The target is thioredoxin domain-containing protein 17 from Bdelloidea.

Target sequence: MTSLVSIEGYEQLKKTLENYGKDKRIFILFSGAKDSQGHSWCPDCVLAEKPVEETVKSSLPSNGIFIECSVGNRASWKDPNCSFRTDPNLRLTNIPTLVEWGTTKRLTESQLLDTEMIKILFEED

Starting nanobody binder, numbered sequentially along the chain: QLQLVESGGGLVQAGGSMRLSCAASRNSRVLLMGWHRQAPGKQRELVAKIFVDDIKYADSVKGRFTISRDNTKNTVYLQMNSLKVEDTAVYYCAARYSKDGKTYWGQGTQVTVSS

Modelled complex:
């Protein structure tokens, strides 16, 4: 359970990634910020919460780190200069997006409703 | 039950090219597809695999082989260029089936590279 990390925004993500060496597999779920009741402004992100959570619990690799990263509020995300969109190592165009950091493995939107796709992302090196 | 049908193997001279195809059963949703090979006296090894847009190659084939996928036909291809004698092997198609999460294998197709 120490493998699950929740962060807000691009600067926290950069700092958090500094904590892990090459022996770890890092998986990052990007989603819209949640309100005081815990609901993301992003409806597709809300739909993906349960399939992703269930698959993390059942299939995250033992050397895996799972990061939930908020991209901020809707206005910030829609700004084309948003760091999550412009960073050459991210270049996000959609949320929710789940990536394995340092690889080209990426699942977006409706793919994240499919627990078998999430399992493959976790299980295949 | 998932069925995989391979085609395209045969004899080719070193430096030549060959393309393998593998079609998965109609109405099947496959998530990960790829190619493995087994040379005489050796263990089966990964050649290339594709998952969504993520592609991986064995170091021995990088730059010479290209895997691609046509999701409308449930078909994966392996384009093999600059073939070497050491590429001689039985090539097996593999696919991970969405309904049971299991990997299924084709019957294999012989590729022989002559000097």

Every structure and binding outcome here is computed, and none is measured.

## Variant 1: V52L

Does the binder attach to the target better after the CDR2 swap V52L?

Prediction: No, it attaches less well. The binder's V52 only grazes target residues R106, L107, Q111 and M117, and with leucine the complex cannot be modelled reliably. The longer side chain may fit poorly in this setting, though such light contacts leave the cause open.

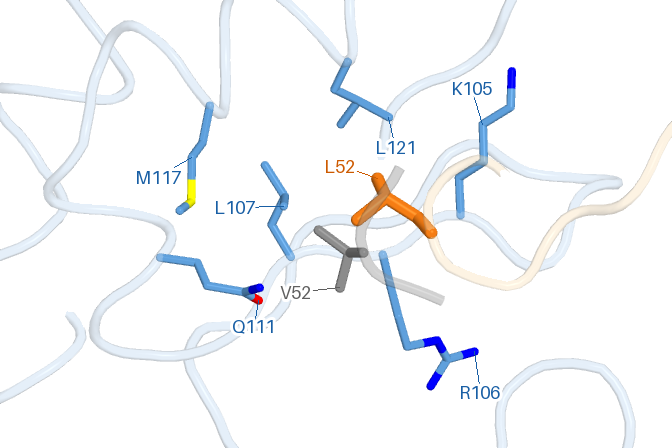
V52L, with the old side chain in gray, the new one in orange and target residues including R106, L107, Q111 and M117 in blue. Throughout, dashed lines are the polar contacts of just the one model drawn; the text goes by what most predictions agree on, which may be fewer bonds.

## Variant 2: F51L

Does F51L, in CDR2, do anything to binding at all?

Prediction: Yes, it weakens it greatly. The binder's F51 rests on a hydrophobic patch formed by the target's L107, M117, I120 and L121. With leucine, no dependable bound arrangement emerges. Leucine is also nonpolar, so the size or flat shape of the ring probably matters.

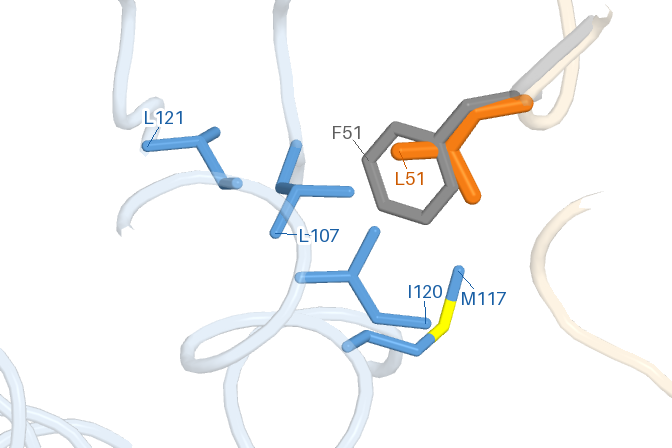
F51L overlaid on the parent's pose, with target L107, M117, I120 and L121.

## Variant 3: V52A

Does V52A weaken or strengthen binding to the target?

Prediction: It weakens it. Alanine trims away the methyl groups of a valine that skims target R106, L107, Q111 and M117, and the binder's placement becomes uncertain. Even this marginal position may need some nonpolar bulk. The starting nanobody remains the parent sequence.

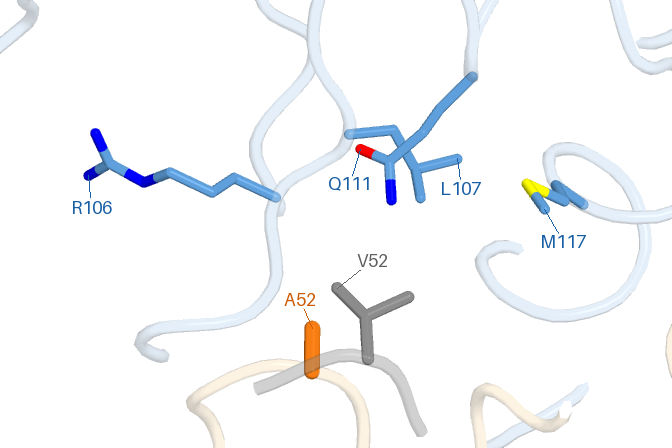
V52A beside target R106, L107, Q111 and M117.

## Variant 4: D54W

Does the CDR2 swap D54W reduce binding to the target?

Prediction: No, it increases it. The binder's D54 hydrogen-bonds to target T104 and lies against T104 and K105, whereas tryptophan lies against K105 and D125. Elsewhere, binder K49 loses its salt bridge to target E124, binder F51 leaves target L121, and binder K56 loses its hydrogen bond to the target's D125 backbone.

The broad indole surface may outweigh these losses, and removing a negative charge near an acidic stretch of the target could also help. D54W joins the parent sequence.

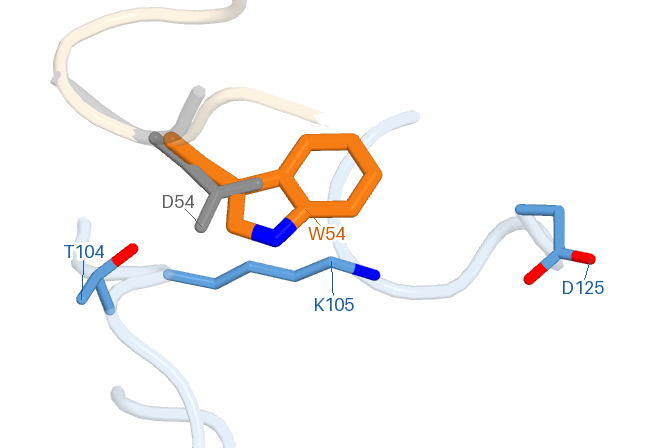
D54W with target T104, K105 and D125.

## Variant 5: R96W

How would you characterise the impact of R96W, in CDR3, on the bound state?

Prediction: The bound state is strongly destabilised. The binder's R96 leans on target I120 and forms a salt bridge with E123, while the tryptophan variant has no trustworthy placement. Tryptophan offers bulk but no positive charge, which likely explains the loss.

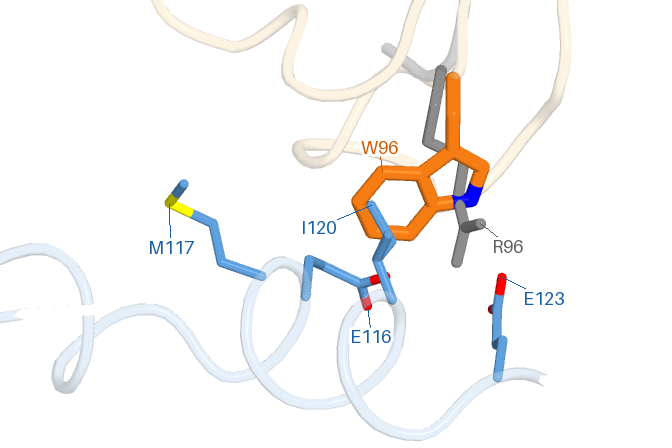
R96W overlaid on the parent's pose, with target E116, M117, I120 and E123.

## Variant 6: L31F

After the CDR1 swap L31F, does the binder attach better than before?

Prediction: No, it attaches less well. The binder's L31 sits against E116, M117 and I120 on a target helix. Phenylalanine keeps these neighbours and reaches target D114, while binder F51 regains target L121. The added contacts do not explain the decline, though the site may prefer leucine's shape.

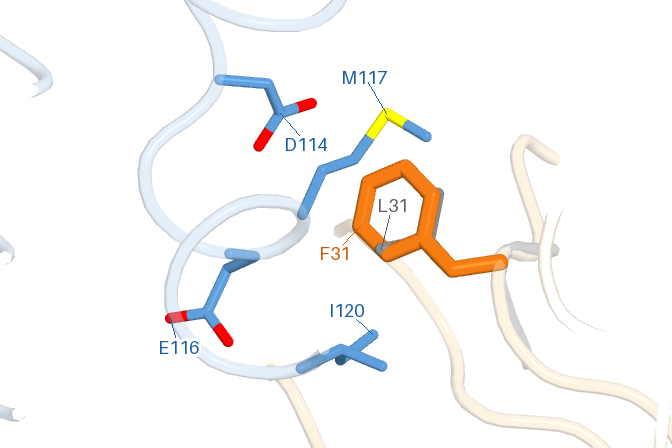
L31F beside target D114, E116, M117 and I120.

## Variant 7: S98R

Does S98R, in CDR3, have any effect on binding?

Prediction: Yes, it strengthens it. The binder's short S98 scarcely reaches target D114 and E116. Arginine settles against both and forms a salt bridge with D114, so its length and positive charge appear to suit this acidic spot. The parent sequence now carries D54W and S98R.

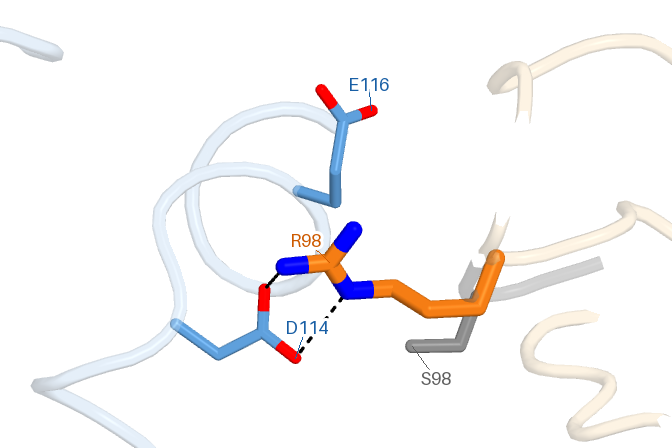
S98R with target D114 and E116.

## Variant 8: G101Y

Does the CDR3 swap G101Y weaken or strengthen binding?

Prediction: It weakens it sharply. The binder's G101 just brushes target E116. Tyrosine lies along E116, K119 and I120 and hydrogen-bonds to E123, but binder L31 loses target M117 and binder R96 loses target I120. The ring may displace more useful contacts, or the loop may need glycine's flexibility.

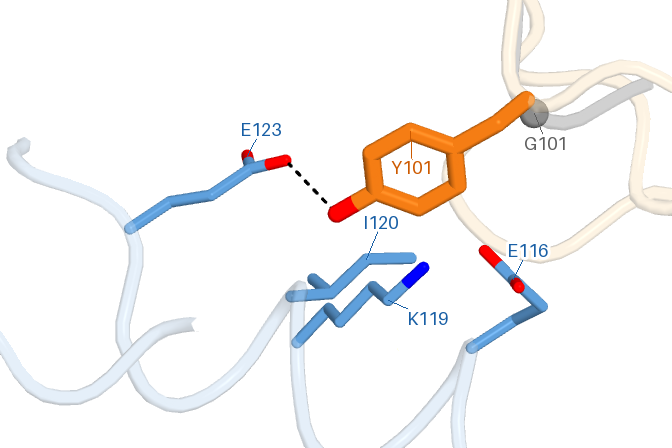
G101Y beside target E116, K119, I120 and E123.

## Variant 9: R96H

Does R96H reduce binding to the target?

Prediction: Yes, by a wide margin. Arginine contacts target I120 and pairs with E123, whereas histidine leaves the bound structure uncertain. Being shorter and mostly uncharged at neutral pH, histidine probably cannot sustain the salt bridge.

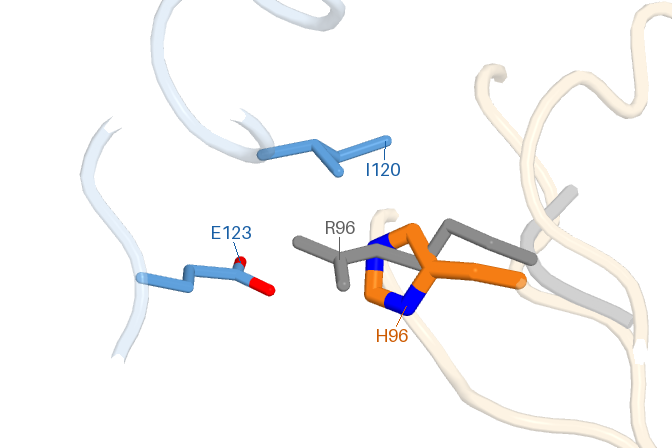
R96H overlaid on the parent's pose, with target I120 and E123.

## Variant 10: V52L

With W54 and R98 in the parent sequence, how does V52L affect the bound state?

Prediction: The bound state is stabilised. Valine lightly touches target L107, Q111 and M117, and leucine skims only L107 and Q111. The larger changes are elsewhere: binder W54 leaves target T104 and gains L107 and L121, binder F51 gives up L107, and binder R29 loses its salt bridge to target D114.

Leucine may help indirectly, by seating W54 on hydrophobic surface. That would explain why the same swap fares worse in the starting nanobody, which lacks this tryptophan. V52L is carried forward.

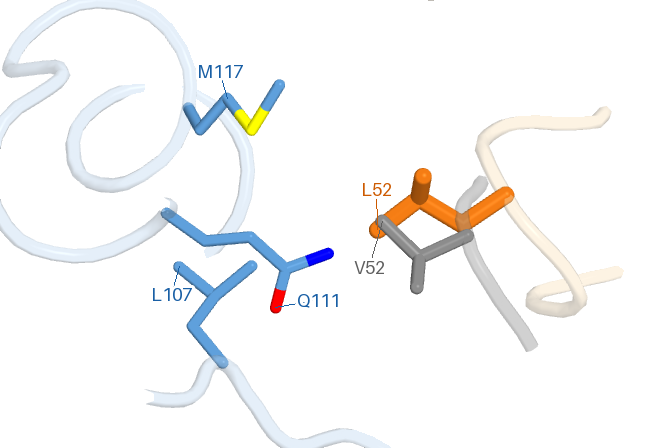
V52L with target L107, Q111 and M117.

## Variant 11: W54D

Does the binder attach better after W54D restores the original aspartate?

Prediction: No, it attaches far less well. The binder's W54 now covers target K105, R106, L107 and L121, and with aspartate no convincing complex is found. A small charged group is presumably a poor substitute against those leucines.

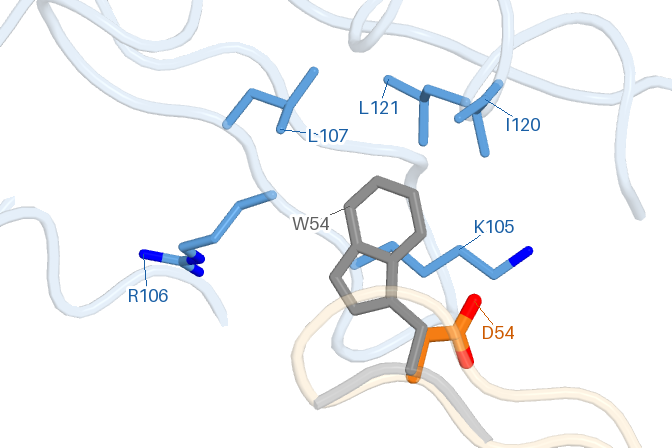
W54D overlaid on the parent's pose, with target K105, R106, L107 and L121.

## Variant 12: W54A

Does W54A change binding at all?

Prediction: Yes, it weakens it severely. The ring that rests on target K105, R106, L107 and L121 is gone, and the binder cannot be placed with confidence. Since neutral alanine also suffers, tryptophan's value seems to lie in its large surface, beyond simply lacking a charge.

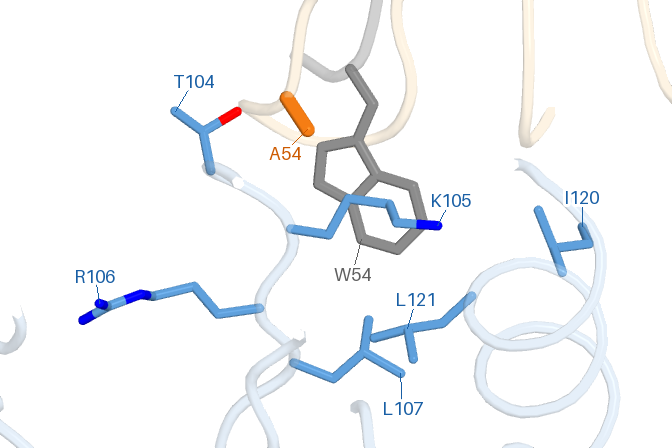
W54A beside target residues including K105, R106, L107 and L121.

## Variant 13: L31I

Does L31I weaken or strengthen binding to the target?

Prediction: It weakens it greatly. Leucine and isoleucine both contact target E116 and I120, and binder R96 even gains a salt bridge to E116, so the contacts do not account for the drop. Together with L31F, this suggests a close dependence on side-chain shape.

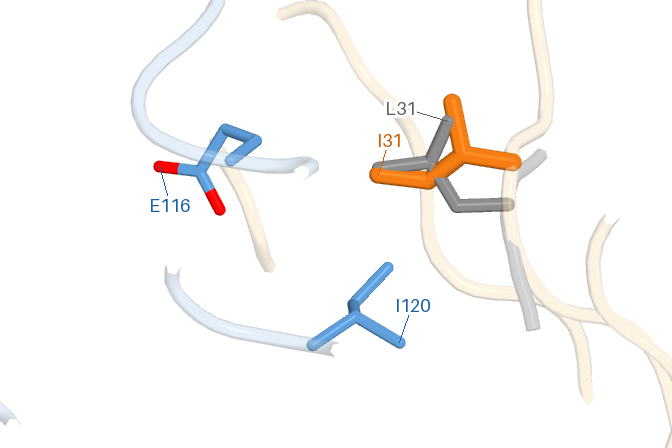
L31I with target E116 and I120.

## Variant 14: F51V

Does F51V reduce binding to the target?

Prediction: Yes, it reduces it steeply. Valine touches target M117 and I120 as phenylalanine does, while binder L52 gains packing against M117 and binder R96 pairs with target E116. These contacts do not explain the loss. As with F51L, a smaller aliphatic group probably fills the space less well than the ring.

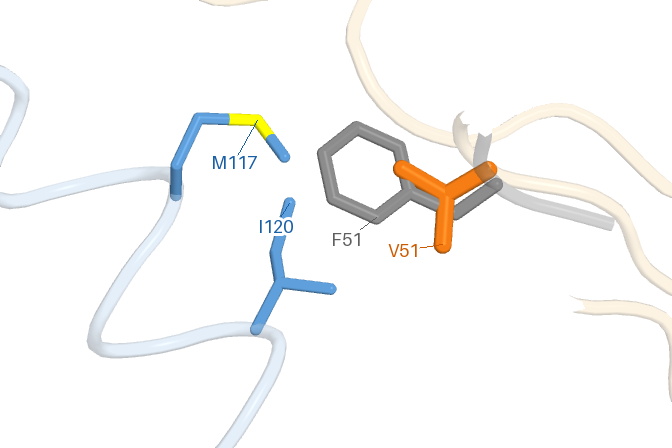
F51V beside target M117 and I120.

## Variant 15: R96H

With L52 in the parent sequence, what is the impact of R96H on the bound state?

Prediction: The bound state is heavily destabilised. The binder's R96 now forms salt bridges with target E123 and E124 while resting on I120. Histidine again yields no reliable complex, consistent with a need for both reach and charge.

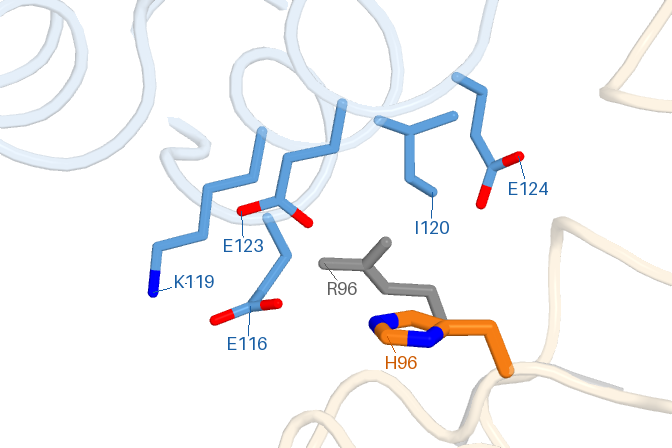
R96H overlaid on the parent's pose, with target residues including I120, E123 and E124.

## Variant 16: L52T

After L52T, does the binder attach to the target better than before?

Prediction: No, it attaches less well. Leucine grazes target L107 and Q111, and threonine adds faint contact with R106 and M117. Binder W54 trades target L107 and L121 for T104, binder F51 regains L107, and binder R29 recovers its salt bridge to target D114. This reverses the shifts seen with V52L in variant 10, supporting the idea that leucine positions the tryptophan.

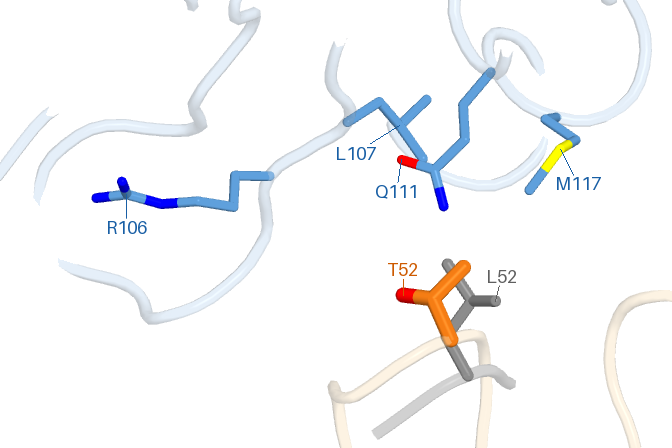
L52T with target R106, L107, Q111 and M117.

## What the target wants from a binder

The best design is variant 10, which combines V52L, D54W and S98R. It has a confidently modelled interface and is predicted to bind far better than the starting nanobody.

Final sequence: QLQLVESGGGLVQAGGSMRLSCAASRNSRVLLMGWHRQAPGKQRELVAKIFLDWIKYADSVKGRFTISRDNTKNTVYLQMNSLKVEDTAVYYCAARYRKDGKTYWGQGTQVTVSS

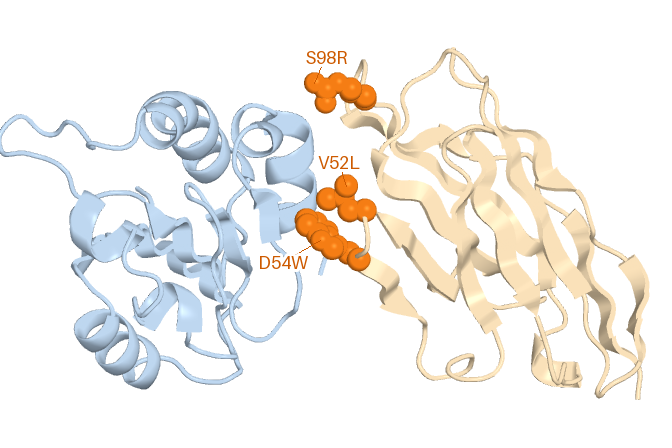
The whole final complex, with the target pale blue, the binder pale orange and the side chains from V52L, D54W and S98R as orange spheres.

The predictions favor a hydrophobic centre bordered by positive charges. In the centre, the binder's L31 meets target E116 and I120, its aromatic F51 covers M117 and I120, and its large W54 spans K105, R106, L107 and L121. Leucine is preferred at binder position 52 once W54 and R98 are present. At the acidic border, binder R96 pairs with target E123 and E124, and binder R98 with target D114. The binder's K49 and L32 also meet target E124, though neither is varied.

The predictions argue against shrinking binder residue 51 or 54, losing the arginine at 96, reshaping the leucine at 31, or putting tyrosine at 101. Extra contacts alone are a poor guide, since several swaps add them and still lower predicted binding.